The target is a bacterial cytosolic protein.

Target sequence: MKPTKVILKDASYLHSKTSITFILKDVVIEEDNKIYYFDTSATFEDQEVKFEFALFDSDMDNLKHMDCDNPVTEIYFIEPDLHFTIIDFNQELLCIYIDFDSGLRHSNMATESGISLRINVAKSDFTKFINELASLH

Starting nanobody, numbered sequentially along the chain: QVQLQESGGGLVQAGGSLRLSCAASGSGFSIRVAGWYRQAPGKQRELVAVIKDGDTPYADSVKGRFTISRDNAKNTVYLQMDSLRPEDTAVYYCNALVKQGDGRGYWGQGTQVTVSS

All structures and binding outcomes here are computer predictions from a modelled interface, not measurements.

What happens when the binder's CDR1 takes the change R32N?

Prediction: The modelled interface stays about the same, and the starting design remains the template, the best design so far and the basis for the next mutant. R32 forms a salt bridge with target E74 and a hydrogen bond with target Y76. The shorter, neutral asparagine only hydrogen-bonds to E74, which suggests that a positive charge is dispensable here.

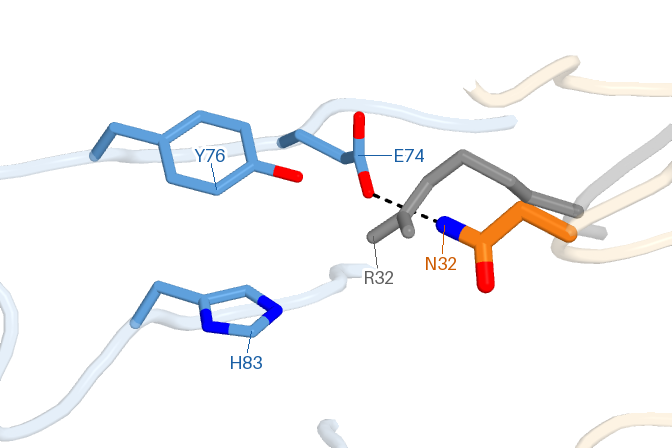
R32N is shown with the old side chain in gray, the new one in orange, and target E74, Y76 and H83 in blue. The close-ups each come from a single predicted structure, whose polar contacts are dashed; the description keeps to bonds found in a majority of the models.

What does G103H do in CDR3?

Prediction: There is little difference in the modelled interface, so the template stands. G103 pairs with target E74 through a hydrogen bond between their backbones. Histidine preserves this and adds a bond to the same residue's backbone, without evident benefit.

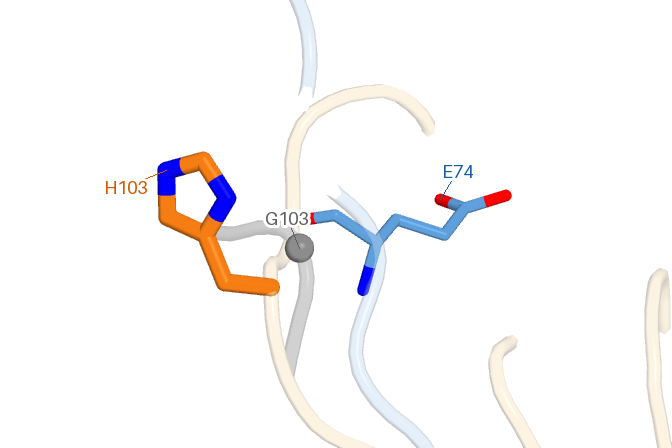
G103H is shown beside target E74.

How does K52E, a charge reversal in CDR2, fare?

Prediction: The modelled interface deteriorates sharply, and the change is dropped. K52 lies against target T85 and Y97 and forms a salt bridge with target D99. The mutant cannot be placed reliably on the target, so its contacts are unknown, but a carboxylate facing D99 would plausibly turn attraction into repulsion.

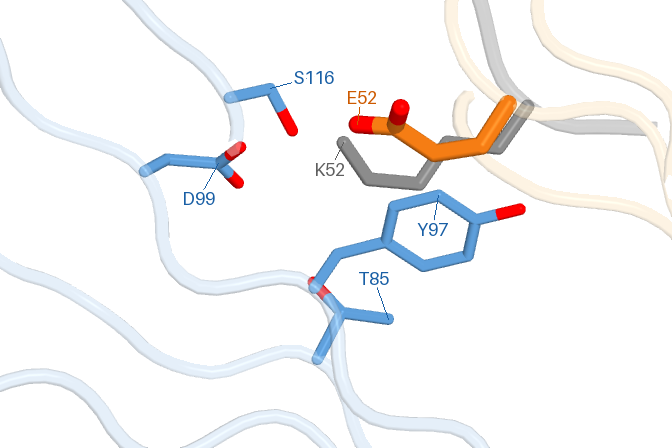
K52E is shown with target T85, Y97, D99 and S116.

What follows from D55G, also in CDR2?

Prediction: A large deterioration of the modelled interface leaves the template as it is. D55 rests against target Y97, hydrogen-bonds to it, and pairs its charge with target R118. Glycine has no side chain to do this work and makes the loop more flexible. Either effect could matter, though the mutant yields no dependable bound structure to inspect.

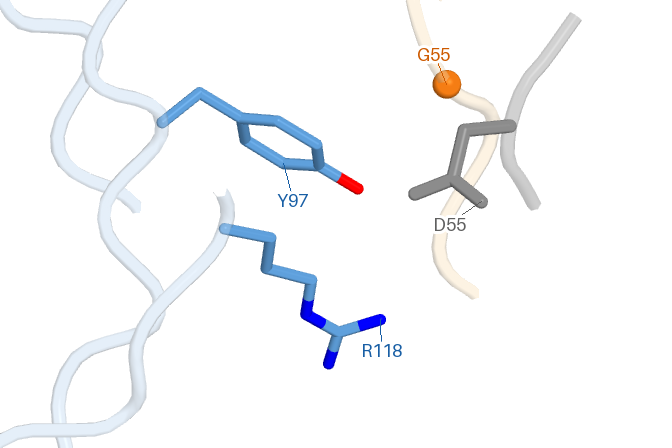
D55G is shown with target Y97 and R118.

What is the effect of P57K/N95H, in CDR2 and CDR3 respectively?

Prediction: The modelled interface improves greatly, and this mutant becomes the template. Where P57 touches target R118, the longer lysine reaches target F89 and C95 and hydrogen-bonds to target N120, although its charge sits near the similarly charged R118. Binder H95 keeps the asparagine's contact with target P71 and adds V72.

Elsewhere, the backbone of binder T56 gains a hydrogen bond to target R118, and binder R32 switches its hydrogen bond from target Y76 to H83. Fuller coverage of nonpolar surface may explain the gain, but this mutant alone cannot apportion it between the changes.

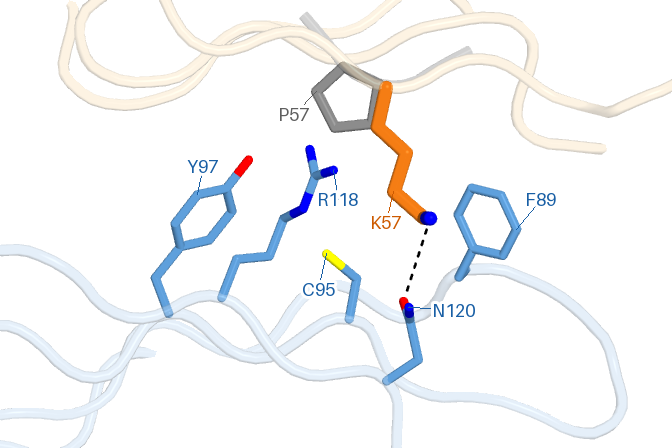
P57K is shown with target F89, C95, Y97, R118 and N120.

How does the new template respond to K57G in CDR2?

Prediction: Its modelled interface deteriorates severely, so K57 is retained. Glycine gives up target F89, C95 and N120 and only grazes R118, while a salt bridge between binder K99 and target E112 also disappears. With binder H95 still present, the result suggests that a side chain reaching this patch matters in its own right.

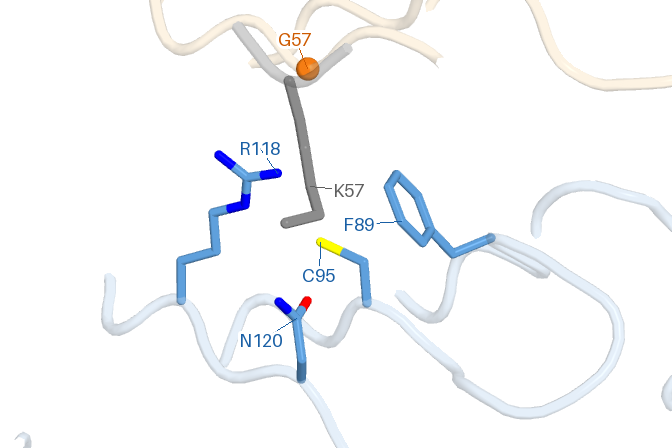
K57G is shown with target F89, C95, R118 and N120.

What comes of exchanging one ring for another in CDR3, with H95F?

Prediction: The modelled interface deteriorates greatly, and the template keeps H95. Histidine touches target P71 and V72, whereas phenylalanine touches only V72. New hydrogen bonds from binder R32 to target Y76 and from binder Y37 to the backbone of target D88 do not compensate. The larger, nonpolar ring may fit poorly beside P71.

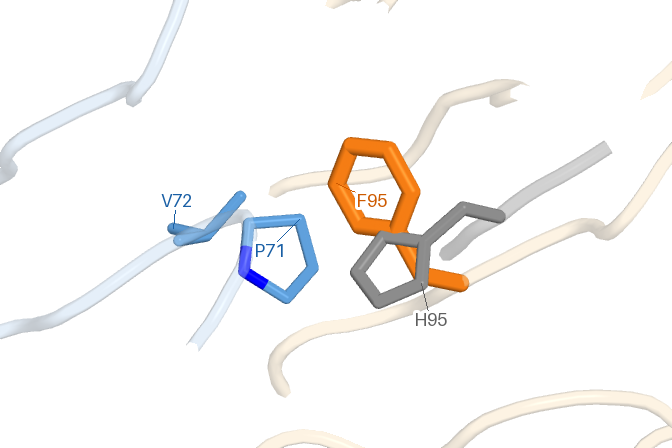
H95F is shown with target P71 and V72.

How do the neighbouring CDR2 changes D55I/T56V fare?

Prediction: Together they make the modelled interface deteriorate steeply, and neither is kept. In the template, D55 engages target Y97 and R118, and the T56 backbone also bonds to R118. No trustworthy arrangement emerges for the mutant. Loss of the carboxylate is a likely cause, given D55G, but a contribution from T56V cannot be excluded.

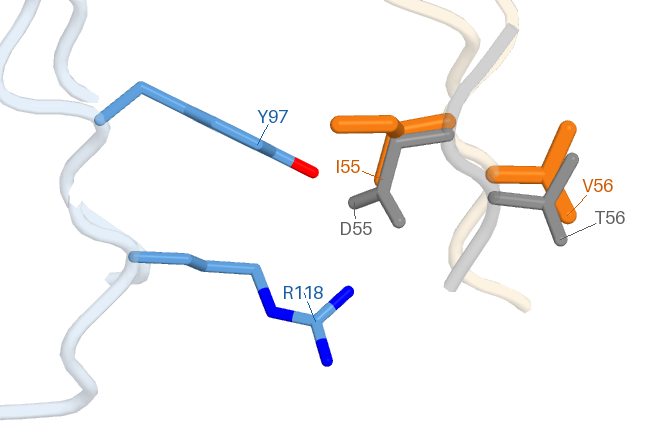
D55I/T56V is shown with target Y97 and R118.

What does V33I, a small enlargement in CDR1, do?

Prediction: The modelled interface deteriorates, so V33 stays. Both side chains lean on target V72, but the mutant loses the hydrogen bond from binder R32 to target H83 and the salt bridge from binder K99 to target E112. The extra bulk finds no new partner and may nudge the loops out of position.

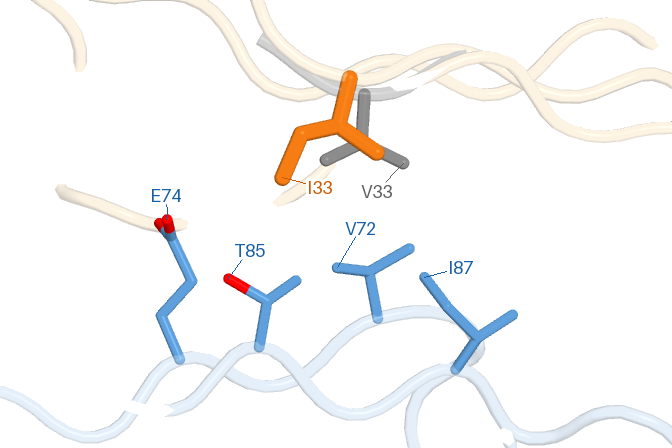
V33I is shown with target V72, E74, T85 and I87.

What happens with G105N in CDR3?

Prediction: The modelled interface improves, and G105N joins the template. In the preceding template, G105 has no persistent contact with the target. Asparagine settles against target N70 and P71 and hydrogen-bonds to the backbone of V72, so a small amide appears to suit this junction of loop and strand. Meanwhile, binder R32 trades target H83 for Y76, binder Y37 leaves target P71, and binder K99 loses its salt bridge with target E112.

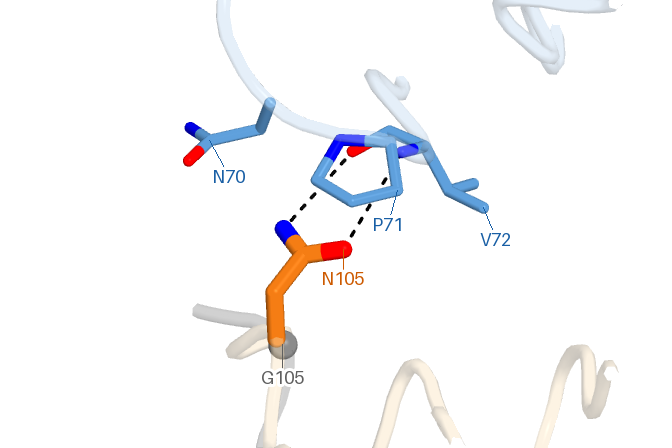
G105N is shown with target N70, P71 and V72.

What if H95N now restores the original residue at that CDR3 position?

Prediction: The modelled interface holds roughly level, and H95 remains in the template. Asparagine keeps target P71 but lets go of V72. Binder N105 shifts from target N70 to V72, and binder Y37 regains target P71, which may make up the difference. Histidine therefore seems unnecessary in this setting.

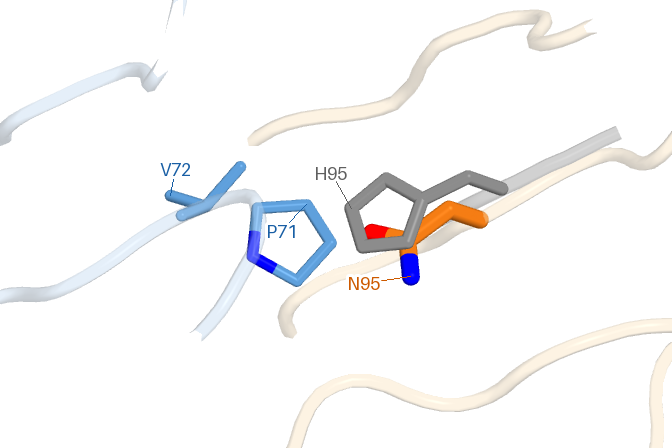
H95N is shown with target P71 and V72.

What is the result of K57I in CDR2?

Prediction: An improvement in the modelled interface makes this mutant the template. Isoleucine keeps the lysine's contacts with target F89, C95 and R118 and adds Y97. The hydrogen bond to target N120 goes, as does the contact of binder N105 with target P71. A branched hydrocarbon probably suits this largely nonpolar patch better, and it removes a positive charge from beside R118.

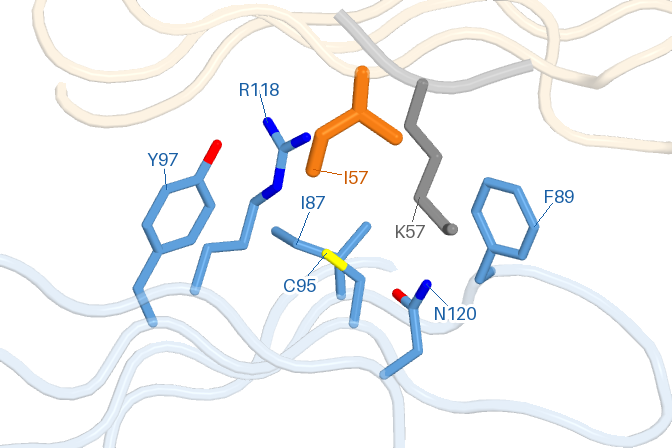
K57I is shown with target I87, F89, C95, Y97, R118 and N120.

How does D55I/L97I, spanning CDR2 and CDR3, compare with the template?

Prediction: The modelled interface deteriorates heavily, and both changes are discarded. Binder I55 still lies against target Y97 and bonds to it through the backbone, but the salt bridge with target R118 is gone. Binder I97 keeps target V72 while losing the leucine's contact with E74. Binder V33 also parts from V72, and binder T56 from R118. Both loops lose contacts, so neither change can take all the blame.

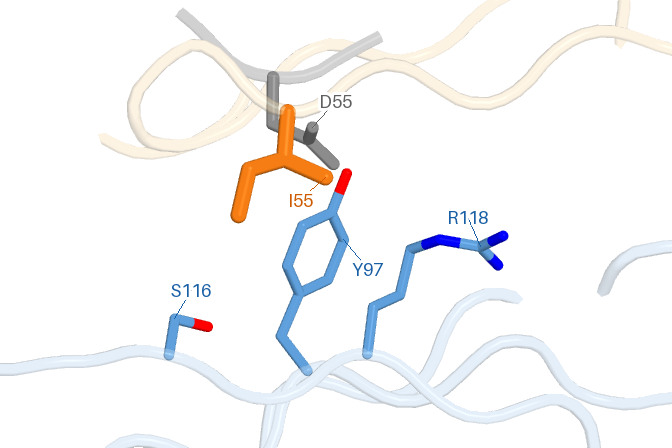
D55I is shown with target Y97, S116 and R118.

What do the CDR2 changes D53G/I57T bring?

Prediction: They cause the modelled interface to deteriorate, and the template is unaltered. The smaller, polar threonine touches target F89 and hydrogen-bonds to R118, but lacks the isoleucine's contacts with target C95 and Y97. That thinner coverage may explain the result. Binder position 53 has no lasting target contact before or after, although glycine there could loosen the loop.

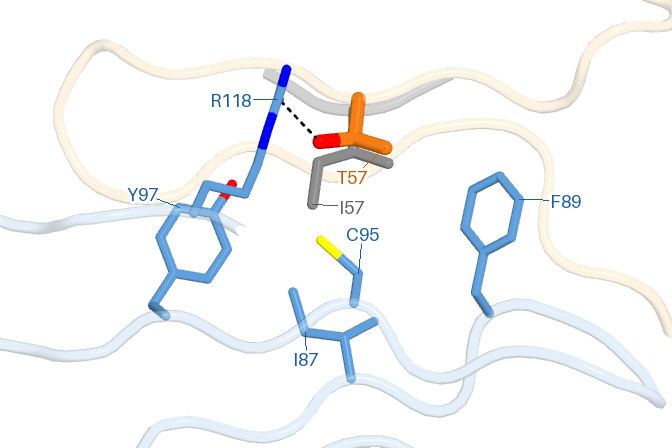
I57T is shown with target I87, F89, C95, Y97 and R118.

What happens when CDR2 and CDR3 take D55F/N105Q?

Prediction: Here the modelled interface deteriorates, and neither change is carried forward. F55 still meets target Y97 but lacks the aspartate's hydrogen bond to it and salt bridge with target R118. Binder I57 also loses touch with R118. Q105 retains the asparagine's contact with target N70 and bond to the V72 backbone, and also nestles against V72. The losses point toward position 55, though the changes are not tested separately.

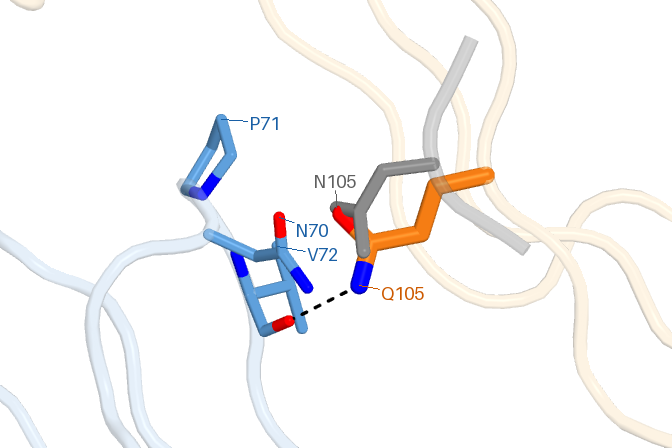
N105Q is shown with target N70, P71 and V72.

What does R32L do in CDR1?

Prediction: The modelled interface fares much as before, and the template keeps R32. Leucine forfeits the salt bridge with target E74 and the hydrogen bond to target Y76, merely brushing E74. As with R32N, these polar contacts seem to add little, perhaps because water satisfies the same groups nearly as well.

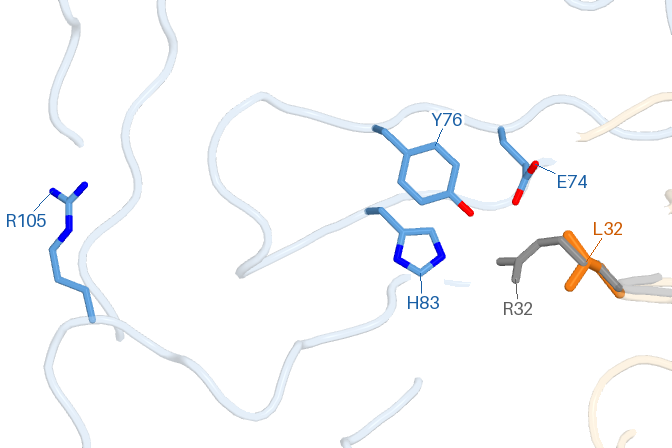
R32L is shown with target E74, Y76, H83 and R105.

How does R32L/D55L, in CDR1 and CDR2, fare?

Prediction: The deterioration of the modelled interface is large, and the template stands. L32 again makes only glancing contact with target E74. L55 keeps contact with target Y97, including a backbone hydrogen bond, but cannot form the salt bridge with target R118. A new contact between binder I57 and target I87 does not offset this. Since R32L alone is about neutral on this template, D55L is the likely cause.

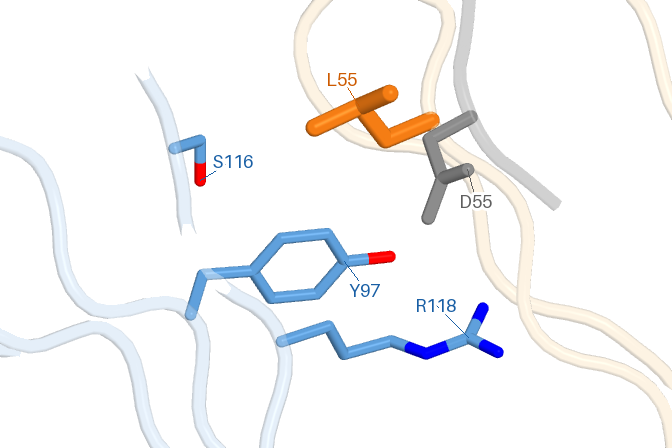
D55L is shown with target Y97, S116 and R118.

The best design overall is the starting nanobody with P57I/N95H/G105N. Its modelled interface improves greatly on that of the start and is predicted with confidence.

Final sequence: QVQLQESGGGLVQAGGSLRLSCAASGSGFSIRVAGWYRQAPGKQRELVAVIKDGDTIYADSVKGRFTISRDNAKNTVYLQMDSLRPEDTAVYYCHALVKQGDGRNYWGQGTQVTVSS

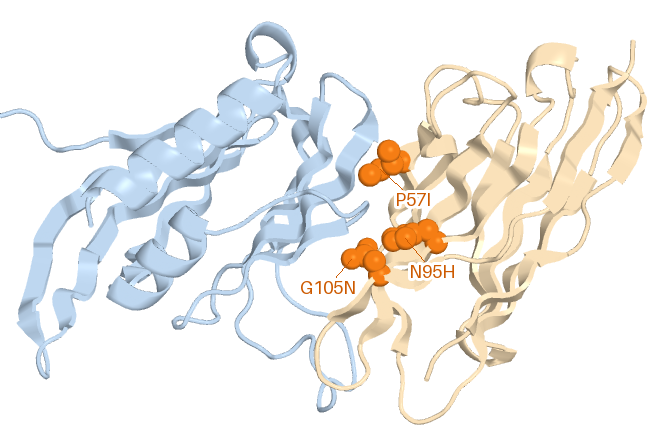
The final complex is shown with the target in pale blue, the binder in pale orange, and the side chains of P57I/N95H/G105N as orange spheres.

Against this target, the predictions favor a CDR2 that combines matched charges with nonpolar bulk. Binder K52 supplies a positive charge for target D99, and binder D55 supplies a negative one for target R118 while hydrogen-bonding to target Y97. Binder position 57 does best with a side chain that covers target F89, C95 and Y97, and isoleucine is the preferred residue among those tried.

Around target N70, P71 and V72, the predictions favor modest side chains on the binder: asparagine at 105 to bond with the target backbone, histidine or asparagine at 95, and valine at 33. Binder L97 also lies against V72 but is never changed alone. The framework adds contacts whose importance is untested, with Y37 and W107 on target P71, L47 on target F89 and Q44 bonded to target Q91. The contact of V50 in CDR2 with target I87 is likewise untested.

For predicted binding, the changes to avoid are reversing the charge at binder position 52, replacing D55 with glycine or a hydrophobic residue, shrinking 57, and placing phenylalanine at 95 or isoleucine at 33. Binder positions 32 and 103 tolerate the replacements tried, even as hydrogen bonds or a salt bridge come and go, so a contact's presence in the model does not by itself show that the interface depends on it.